A methionine sits on one helix of Protein Syd, from Colwelliaceae, and it is our landmark for this site. Along the same helix lie an asparagine, a histidine and a couple of arginines, and nearby strands offer a largely hydrophobic patch. The binder was a miniprotein of 65 residues. Nothing here was measured experimentally; every structure and every effect on binding is a computational prediction.

Here is the target sequence: MAIEFTPTQVSLQQLLNRFIQQYQDTHGDFPKVEHDQQWPSDAEMDQVKDGQLTRWQPHIVEQPISFANVEKALDMELHPSIKEYFALAYSDSIEAESEHGKLSLLFAWNEDDFERLQQNIIGHVLMKRRLRQPTSIFFAITDEEDINLVIDNDDGSVWVEPVGLKGSKKLADSLSEFLDSLSLRLQQTT

And here is the starting design: SVEELAKKVISILKKLLEKLSRPRGASERIVLRLFLKDAEDHPDDEEVIEFIFEQILKYYGKEIN

The two are predicted to dock like this:
């Protein structure tokens, strides 16, 4: 069955491809991370010992990832775009820049990390409910510790969100639009 | 008392955040910073403090032992 990709999936796949292409253009190699034998990922490219550097690249997840546990725990549906975003690939964080400033796009590194992500989404949404704020779901951090980027779960719009407060500035009408607007920051990690 | 529990909760949150300075702990940092701000803003609100403590134990209990 040929499944047509959604705008979010198309935009994110293009961003991931641009990341690797531009990283190789800038540095002549793939990005690297320290291998942790207790926290491996399909994104890792090399067979190395614990603590040694391995190359990595985003790894497209082939099996469908379900958010049913999150949606059951919250008794709500997550906006399709955020599910599409987090389910596409295992990856390390990707550094980018928007009109608002520097940001790091968040991803799950492996299956266990995806489980932790689900737990953190639940905790975040439960707290937004307690604060009687609109339901938002995070997908990026910024260089300001008290400011994250989120989507509004009702319409999928992208917002700057200060910790403990509702979104302060709308950045885009959708994740697809937002991702298309990003420039990548291709700094080498340790 | 609520005040004693709030101090304990805030202390636990600060310890957890200290351990999660790596980028891969970013989603945990987002949630824990939200919990910490709410606990610091409402340290005498029993409902707030108990809710946060329950979430910590449920989702981060392994890390505080």
């Amino acid at each position: 069955m040929a499944i047509e990709f959604t705008p979010t999936q198309v935009s994110l796949q293009q961003l991931l491809n641009r990341f690797i292409q531009q990283y190789q253009d800038t540095h002549g190699d793939f990005p690297k991370v320290e291998h942790d034998q207790q926290w491996p990922s399909d994104a890792e490219m090399d067979q190395v010992k614990d603590g040694q550097l391995t190359r990595w690249q985003p790894h497209i997840v082939e099996q469908p990832i379900s958010f049913a546990n999150v949606e059951k725990a919250l008794d709500m549906e997550l906006h399709p775009s955020i599910k599409e975003y987090f389910a596409l690939a295992y990856s390390d964080s990707i550094e980018a820049e928007s009109e608002h400033g520097k940001l790091s796009l968040l991803f799950a590194w492996n299956e266990d990390d995806f489980e932790r992500l689900q737990q953190n989404i639940i905790g975040h949404v439960l707290m937004k409910r307690r604060l009687r704020q609109p339901t938002s779901i995070f997908f990026a951090i910024t260089d300001e510790e008290d400011i994250n980027l989120v989507i509004d779960n009702d319409d999928g719009s992208v917002w700057v969100e200060p910790v403990g407060l509702k979104g302060s500035k709308k950045l885009a009408d959708s994740l697809s639009e937002f991702l298309d607007s990003l420039s990548l920051r291709l700094q080498q990690t340790t | 008392s609520v005040e004693e529990l709030a101090k304990k909760v805030i202390s636990i949150l600060k310890k957890l955040l200290e351990k999660l300075s790596r980028p891969r702990g970013a989603s945990e940092r987002i949630v824990l910073r939200l919990f910490l701000k709410d606990a610091e803003d409402h340290p005498d609100d029993e409902e707030v403090i108990e809710f946060i403590f329950e979430q910590i134990l449920k989702y981060y209990g392994k890390e505080i032992n």

Our methionine is the target's Met127, and in the starting model the binder surrounded it with Leu34, Phe35 and Asp38 from its second helix and Phe51 and Ile52 from its third. Earlier in the second helix, the binder's Ile30 rested on the target's strands, its Ser27 hydrogen-bonded to the target's Asn120, and its Glu28 paired with the target's Arg116. Each step was an edit to the running best, which at first was this design.

Introduced into the binder, K37R gave a predicted affinity that was essentially conserved. Lys37, on the second helix, had lain against the target's loop residues Val163 and Gly164. Arginine hydrogen-bonded to the backbone of Val163 instead, and the binder's Arg22 and Pro23 picked up contacts elsewhere. The new contacts brought no net advantage, so the lysine stayed.

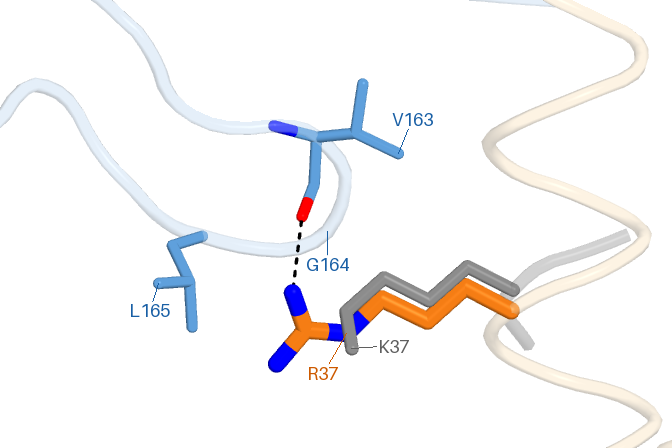
K37R is shown with the old side chain in gray, the new one in orange, and the target's Val163, Gly164 and Leu165 in blue. Only one of the repeated predictions is pictured each time, with dashes for its possible hydrogen bonds; the text follows the consensus of the predictions, so the two can differ.

The next step was I30Y, and honestly, the mutant looked like a setback in the prediction. Ile30 had nestled against Phe138, Ile141 and Asn148 on the target's strands. Tyrosine kept those partners and reached the target's Leu106, but the binder shifted, and its Ser27 and Val31 lost their packing against the target's Asn120 and His124, respectively. The larger ring probably fitted only at its neighbors' expense.

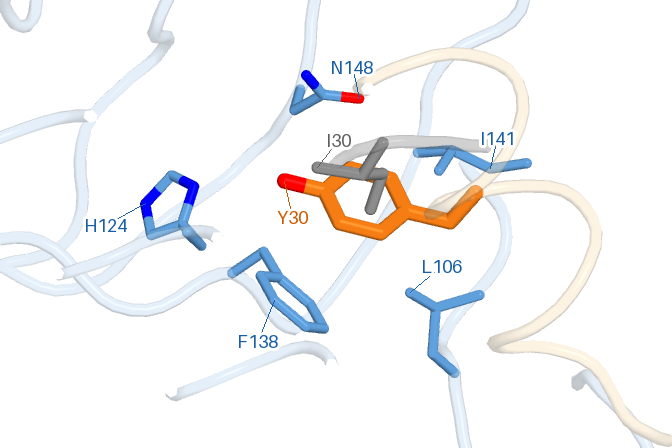
I30Y is shown among the target's Leu106, His124, Phe138, Ile141 and Asn148.

The I30F variant was built from the running best, still the starting design. Toward the target, it was predicted to be the weaker binder. Phenylalanine touched the same strand residues as isoleucine, yet the binder's Ala26 came off the target's Leu106, and its Ser27 and Glu28 no longer leaned on the target's Asn120. Since this ring has no hydroxyl, I would suspect the shape that both aromatics share.

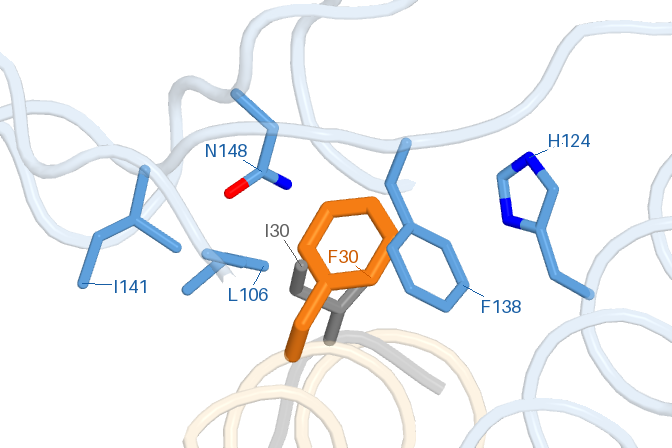
I30F appears with the target's Phe138, Ile141 and Asn148.

Placed in the binder, the smaller I30V gave a computed affinity that was compromised. Valine held on to the target's Phe138 and Asn148 but fell short of Ile141, and the binder's Ser27 and Val31 lost the same packing as with tyrosine. Valine is branched like isoleucine but one carbon shorter, so reach seemed to matter too.

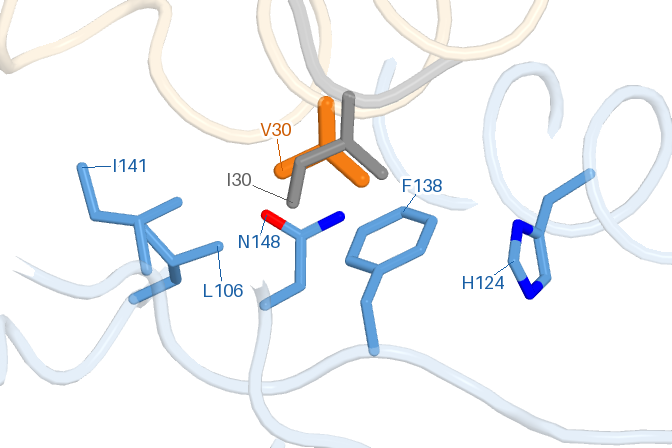
I30V is drawn beside the target's Phe138, Ile141 and Asn148.

Then came F35G, which, frankly, looked like a wash in the model. The binder's Phe35 had rested on the target's Met127, whereas glycine only grazed it. You might expect a penalty for removing a ring and putting a flexible residue into a helix. Perhaps the other side chains around the methionine were enough. The running best kept its phenylalanine.

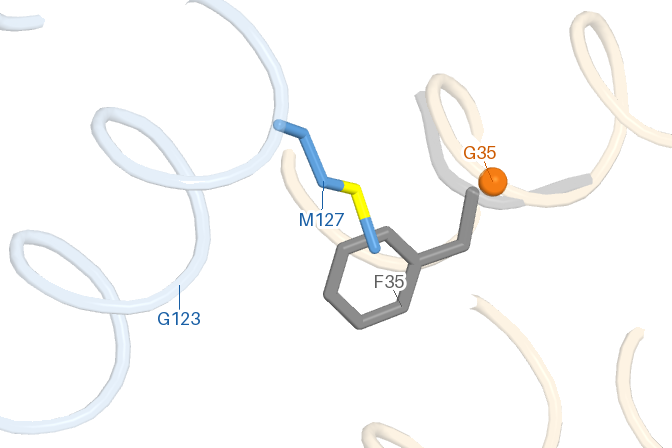
F35G is shown next to the target's Gly123 and Met127.

The K37Y variant, made from the same running best, was predicted to bind neither more strongly nor more weakly. Tyrosine stayed against the target's Gly164 and exchanged Val163 for Leu131. With lysine, arginine and tyrosine all faring alike, this binder position did not appear to need a positive charge.

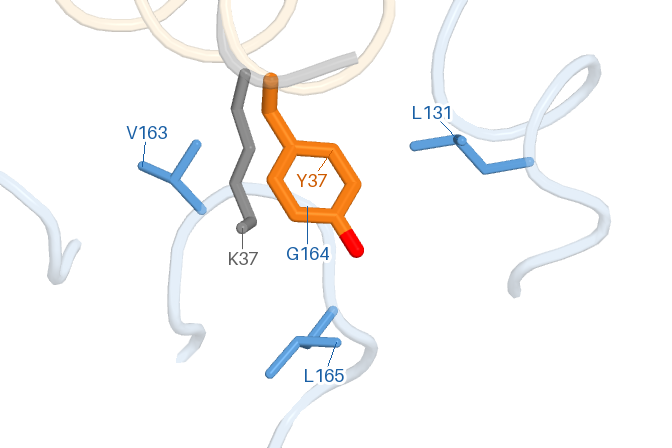
K37Y appears with the target's Leu131, Val163, Gly164 and Leu165.

Introduced into the second helix, R33Y left the expected affinity about where it was. Arg33 had formed salt bridges with the target's Glu145 and Asp146, plus a hydrogen bond to the Glu145 backbone. Tyrosine gave those up and lay against the target's Asp146 and Val163. Surface salt bridges compete with water, which may be why simple packing could stand in for them. The edit was not kept.

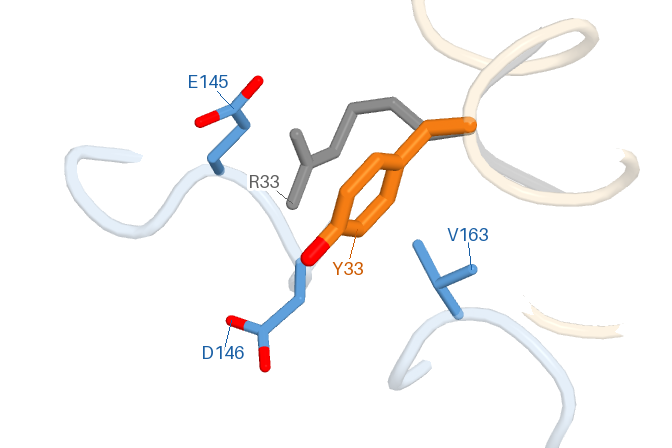
R33Y is drawn with the target's Glu145, Asp146 and Val163.

The I30L mutant, to be honest, looked like a step backward in the calculation. Leucine is the same size as isoleucine but branches at a different carbon, and it met the target's Phe138 and Asn148 while missing Ile141. As with the other replacements here, the binder's Ser27 lost its packing on the target's Asn120. I take this to mean that the patch was sensitive to exact shape.

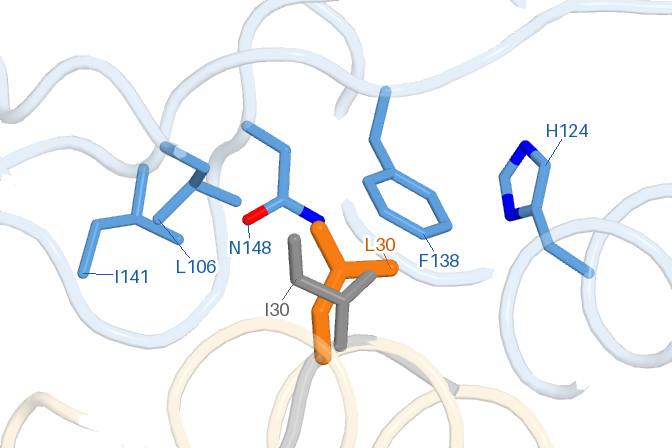
I30L is shown against the target's Phe138, Ile141 and Asn148.

The V31T variant was built next, and its modelled binding was neither stronger nor weaker. The binder's Val31 had sat against Asn120, Gly123 and His124 on the target's helix. Threonine, similar in shape, let go of His124 but hydrogen-bonded to the Asn120 backbone, while the binder's Leu34 took up the histidine. That bond may have offset the cost of tucking in a hydroxyl. Valine remained.

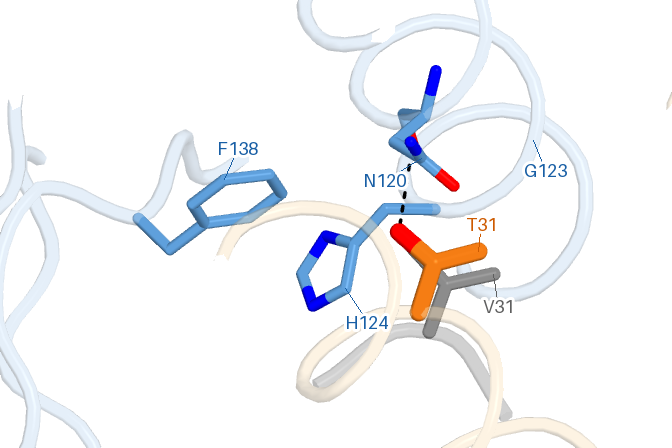
V31T appears alongside the target's Asn120, Gly123, His124 and Phe138.

Put into the binder, E28V lowered the predicted affinity. Glu28, early in the second helix, had mixed company on the target: a salt bridge to Arg116, packing against Asn120, and the like charge of Asp113 close by. Valine escaped that repulsion but was left simply touching Arg116. The lost interactions were apparently worth more than the relief.

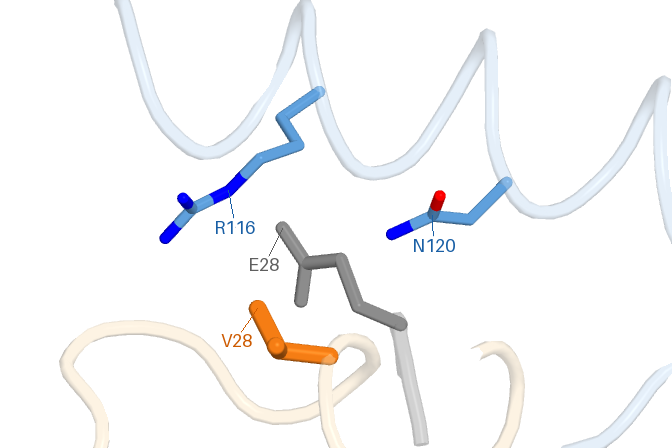
E28V is shown near the target's Arg116 and Asn120.

Over on the third helix, the I52Y mutant honestly looked like a loss in the prediction. Tyrosine contacted the target's Met127 just as isoleucine had, while the binder's neighboring Phe51 lost touch with the target's Leu126. Crowding by the ring is plausible, though the contacts say little more. The starting design was still the running best.

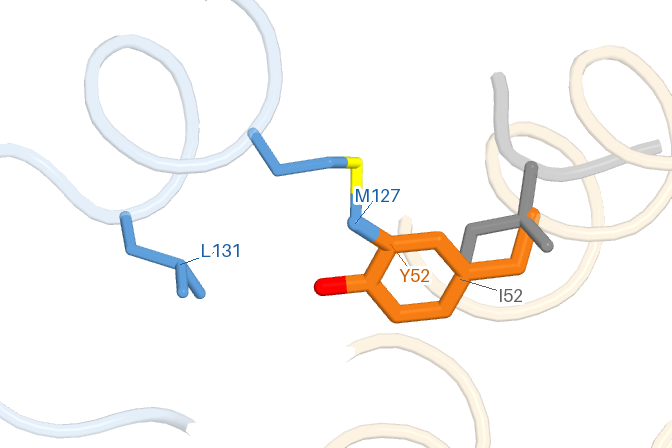
I52Y is drawn with the target's Met127 and Leu131.

The G25Y variant was built from that design. Toward the target, it was predicted to be by far the stronger binder. Gly25, in the loop before the second helix, had made no lasting contact, whereas tyrosine lay against the target's Arg116. Next door, the binder's Arg24 left the target's Trp109 to rest on Trp39 and form a salt bridge with Asp36. Aromatic rings pack well against arginine's flat charged group, and replacing glycine may also have steadied the loop. This became the running best.

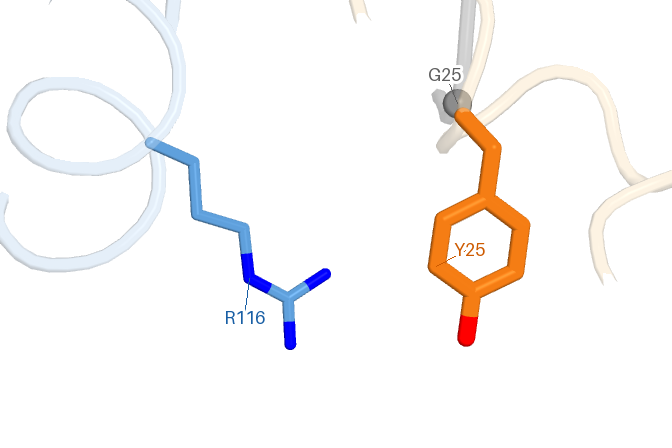
G25Y is shown beside the target's Arg116.

Introduced into this new background, Y25L gave a computed affinity that was severely compromised. Where tyrosine had covered the target's Arg116, leucine found no consistent partner. So merely replacing glycine with something hydrophobic did not seem sufficient, and the benefit more likely depended on tyrosine's ring, perhaps with its hydroxyl. Tyr25 was retained.

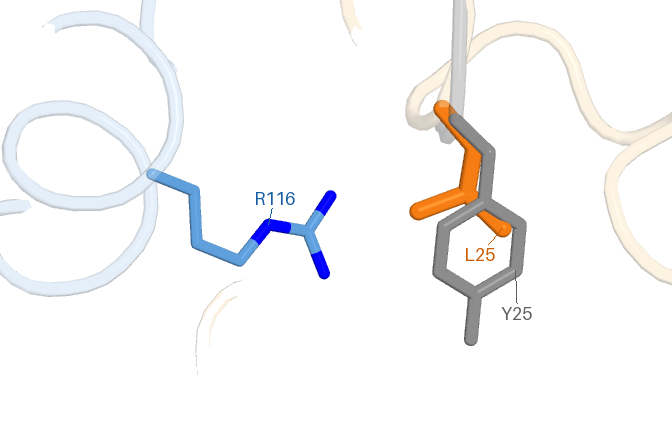
Y25L appears next to the target's Arg116.

Honestly, the F51W mutant looked like an even trade in the model. From the binder's third helix, tryptophan covered the same target residues as phenylalanine: Leu126, Met127 and Arg130. The second helix gained some packing and lost some, and the binder's Glu47 gave up a salt bridge it had by then formed with the target's Arg130. There seemed to be room for a larger ring but no reward, and Phe51 stayed.

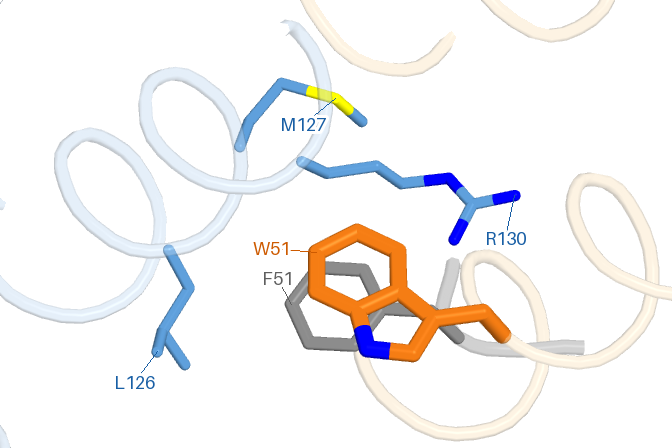
F51W is drawn against the target's Leu126, Met127 and Arg130.

The D38S variant was built from the running best, and it was predicted to be the stronger binder. Asp38 had paired with the target's Arg130 in the starting design, but with Tyr25 present it only lay against the target's Met127 and Leu131. Serine kept both contacts. The binder's Val48 also reached Met127, although its Glu47 and Tyr60 lost polar bonds to the target. A small neutral side chain probably suited those hydrophobic neighbors better than an unpaired charge. D38S joined G25Y in the running best.

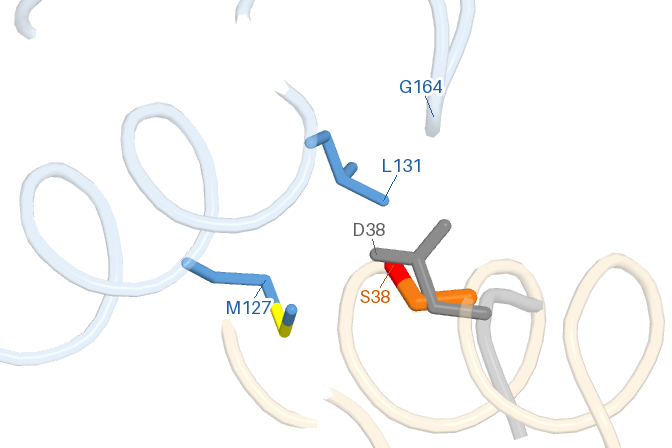
D38S is shown with the target's Met127, Leu131 and Gly164.

Placed in the second helix, L34P weakened the expected affinity. Leu34 had spanned the target's His124 and Met127, while proline touched Val163 instead, and the binder's Ser38 came away from the target's Met127 and Leu131. Proline cannot donate the backbone hydrogen bond a helix relies on, so distortion may have added to the lost packing. Leucine was kept.

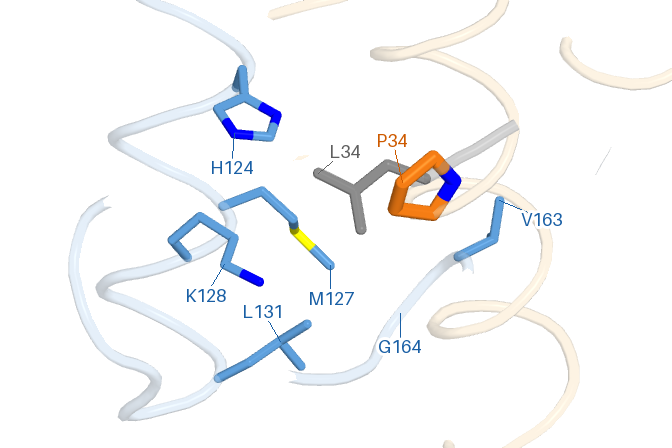
L34P appears among the target's His124, Met127, Leu131 and Val163.

The E28D mutant, in truth, looked like a wash in the prediction. Aspartate preserved the salt bridge to the target's Arg116 and hydrogen-bonded to Asn120, where glutamate had packed, while the binder's Arg24 lost its backbone hydrogen bond to that same arginine. Set beside the valine result, this suggested that charge mattered more than length. Glu28 stayed.

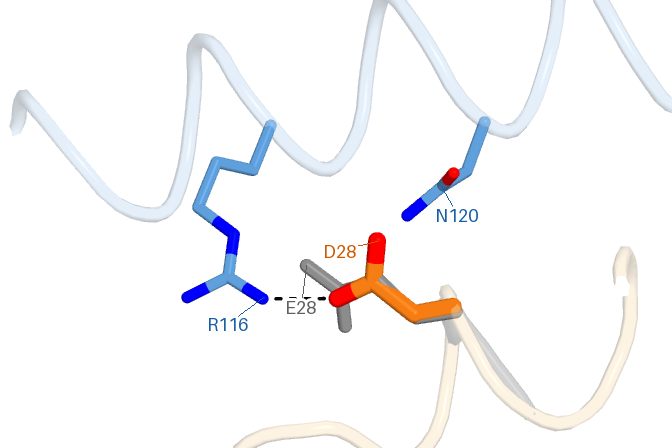
E28D is drawn near the target's Arg116 and Asn120.

The best design overall therefore carried G25Y and D38S. It was predicted to bind far better than the start, and its interface was modelled with confidence.

Here is its sequence: SVEELAKKVISILKKLLEKLSRPRYASERIVLRLFLKSAEDHPDDEEVIEFIFEQILKYYGKEIN

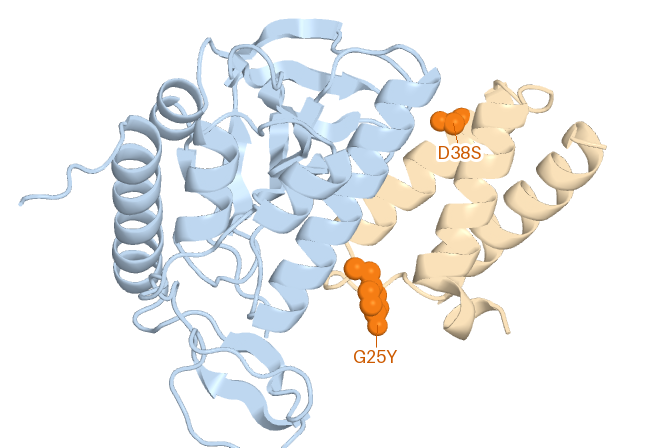
The whole final complex is shown with the target in pale blue, the binder in pale orange, and the side chains that differ from the start as orange spheres.

So what did this target want from a binder? Around the target's Arg116, the predictions favored tyrosine at binder position 25, far ahead of glycine or leucine, and an acidic side chain of either length at position 28. On the target's Phe138, Ile141 and Asn148, they favored isoleucine at position 30, with the binder's Ser27 seated against the target's Asn120. Around our methionine, they favored leucine at binder position 34, isoleucine at 52 and a small, neutral serine at 38, with either phenylalanine or tryptophan at 51.

Binder positions 31, 33, 35 and 37 accepted the replacements tried, one at a time, without clear gain or loss. What the predictions advised against was changing the size or branching at position 30, trading the acid at 28 for valine, placing a bulky tyrosine at 52, or putting proline at 34, in the middle of the helix that carried most of the interface.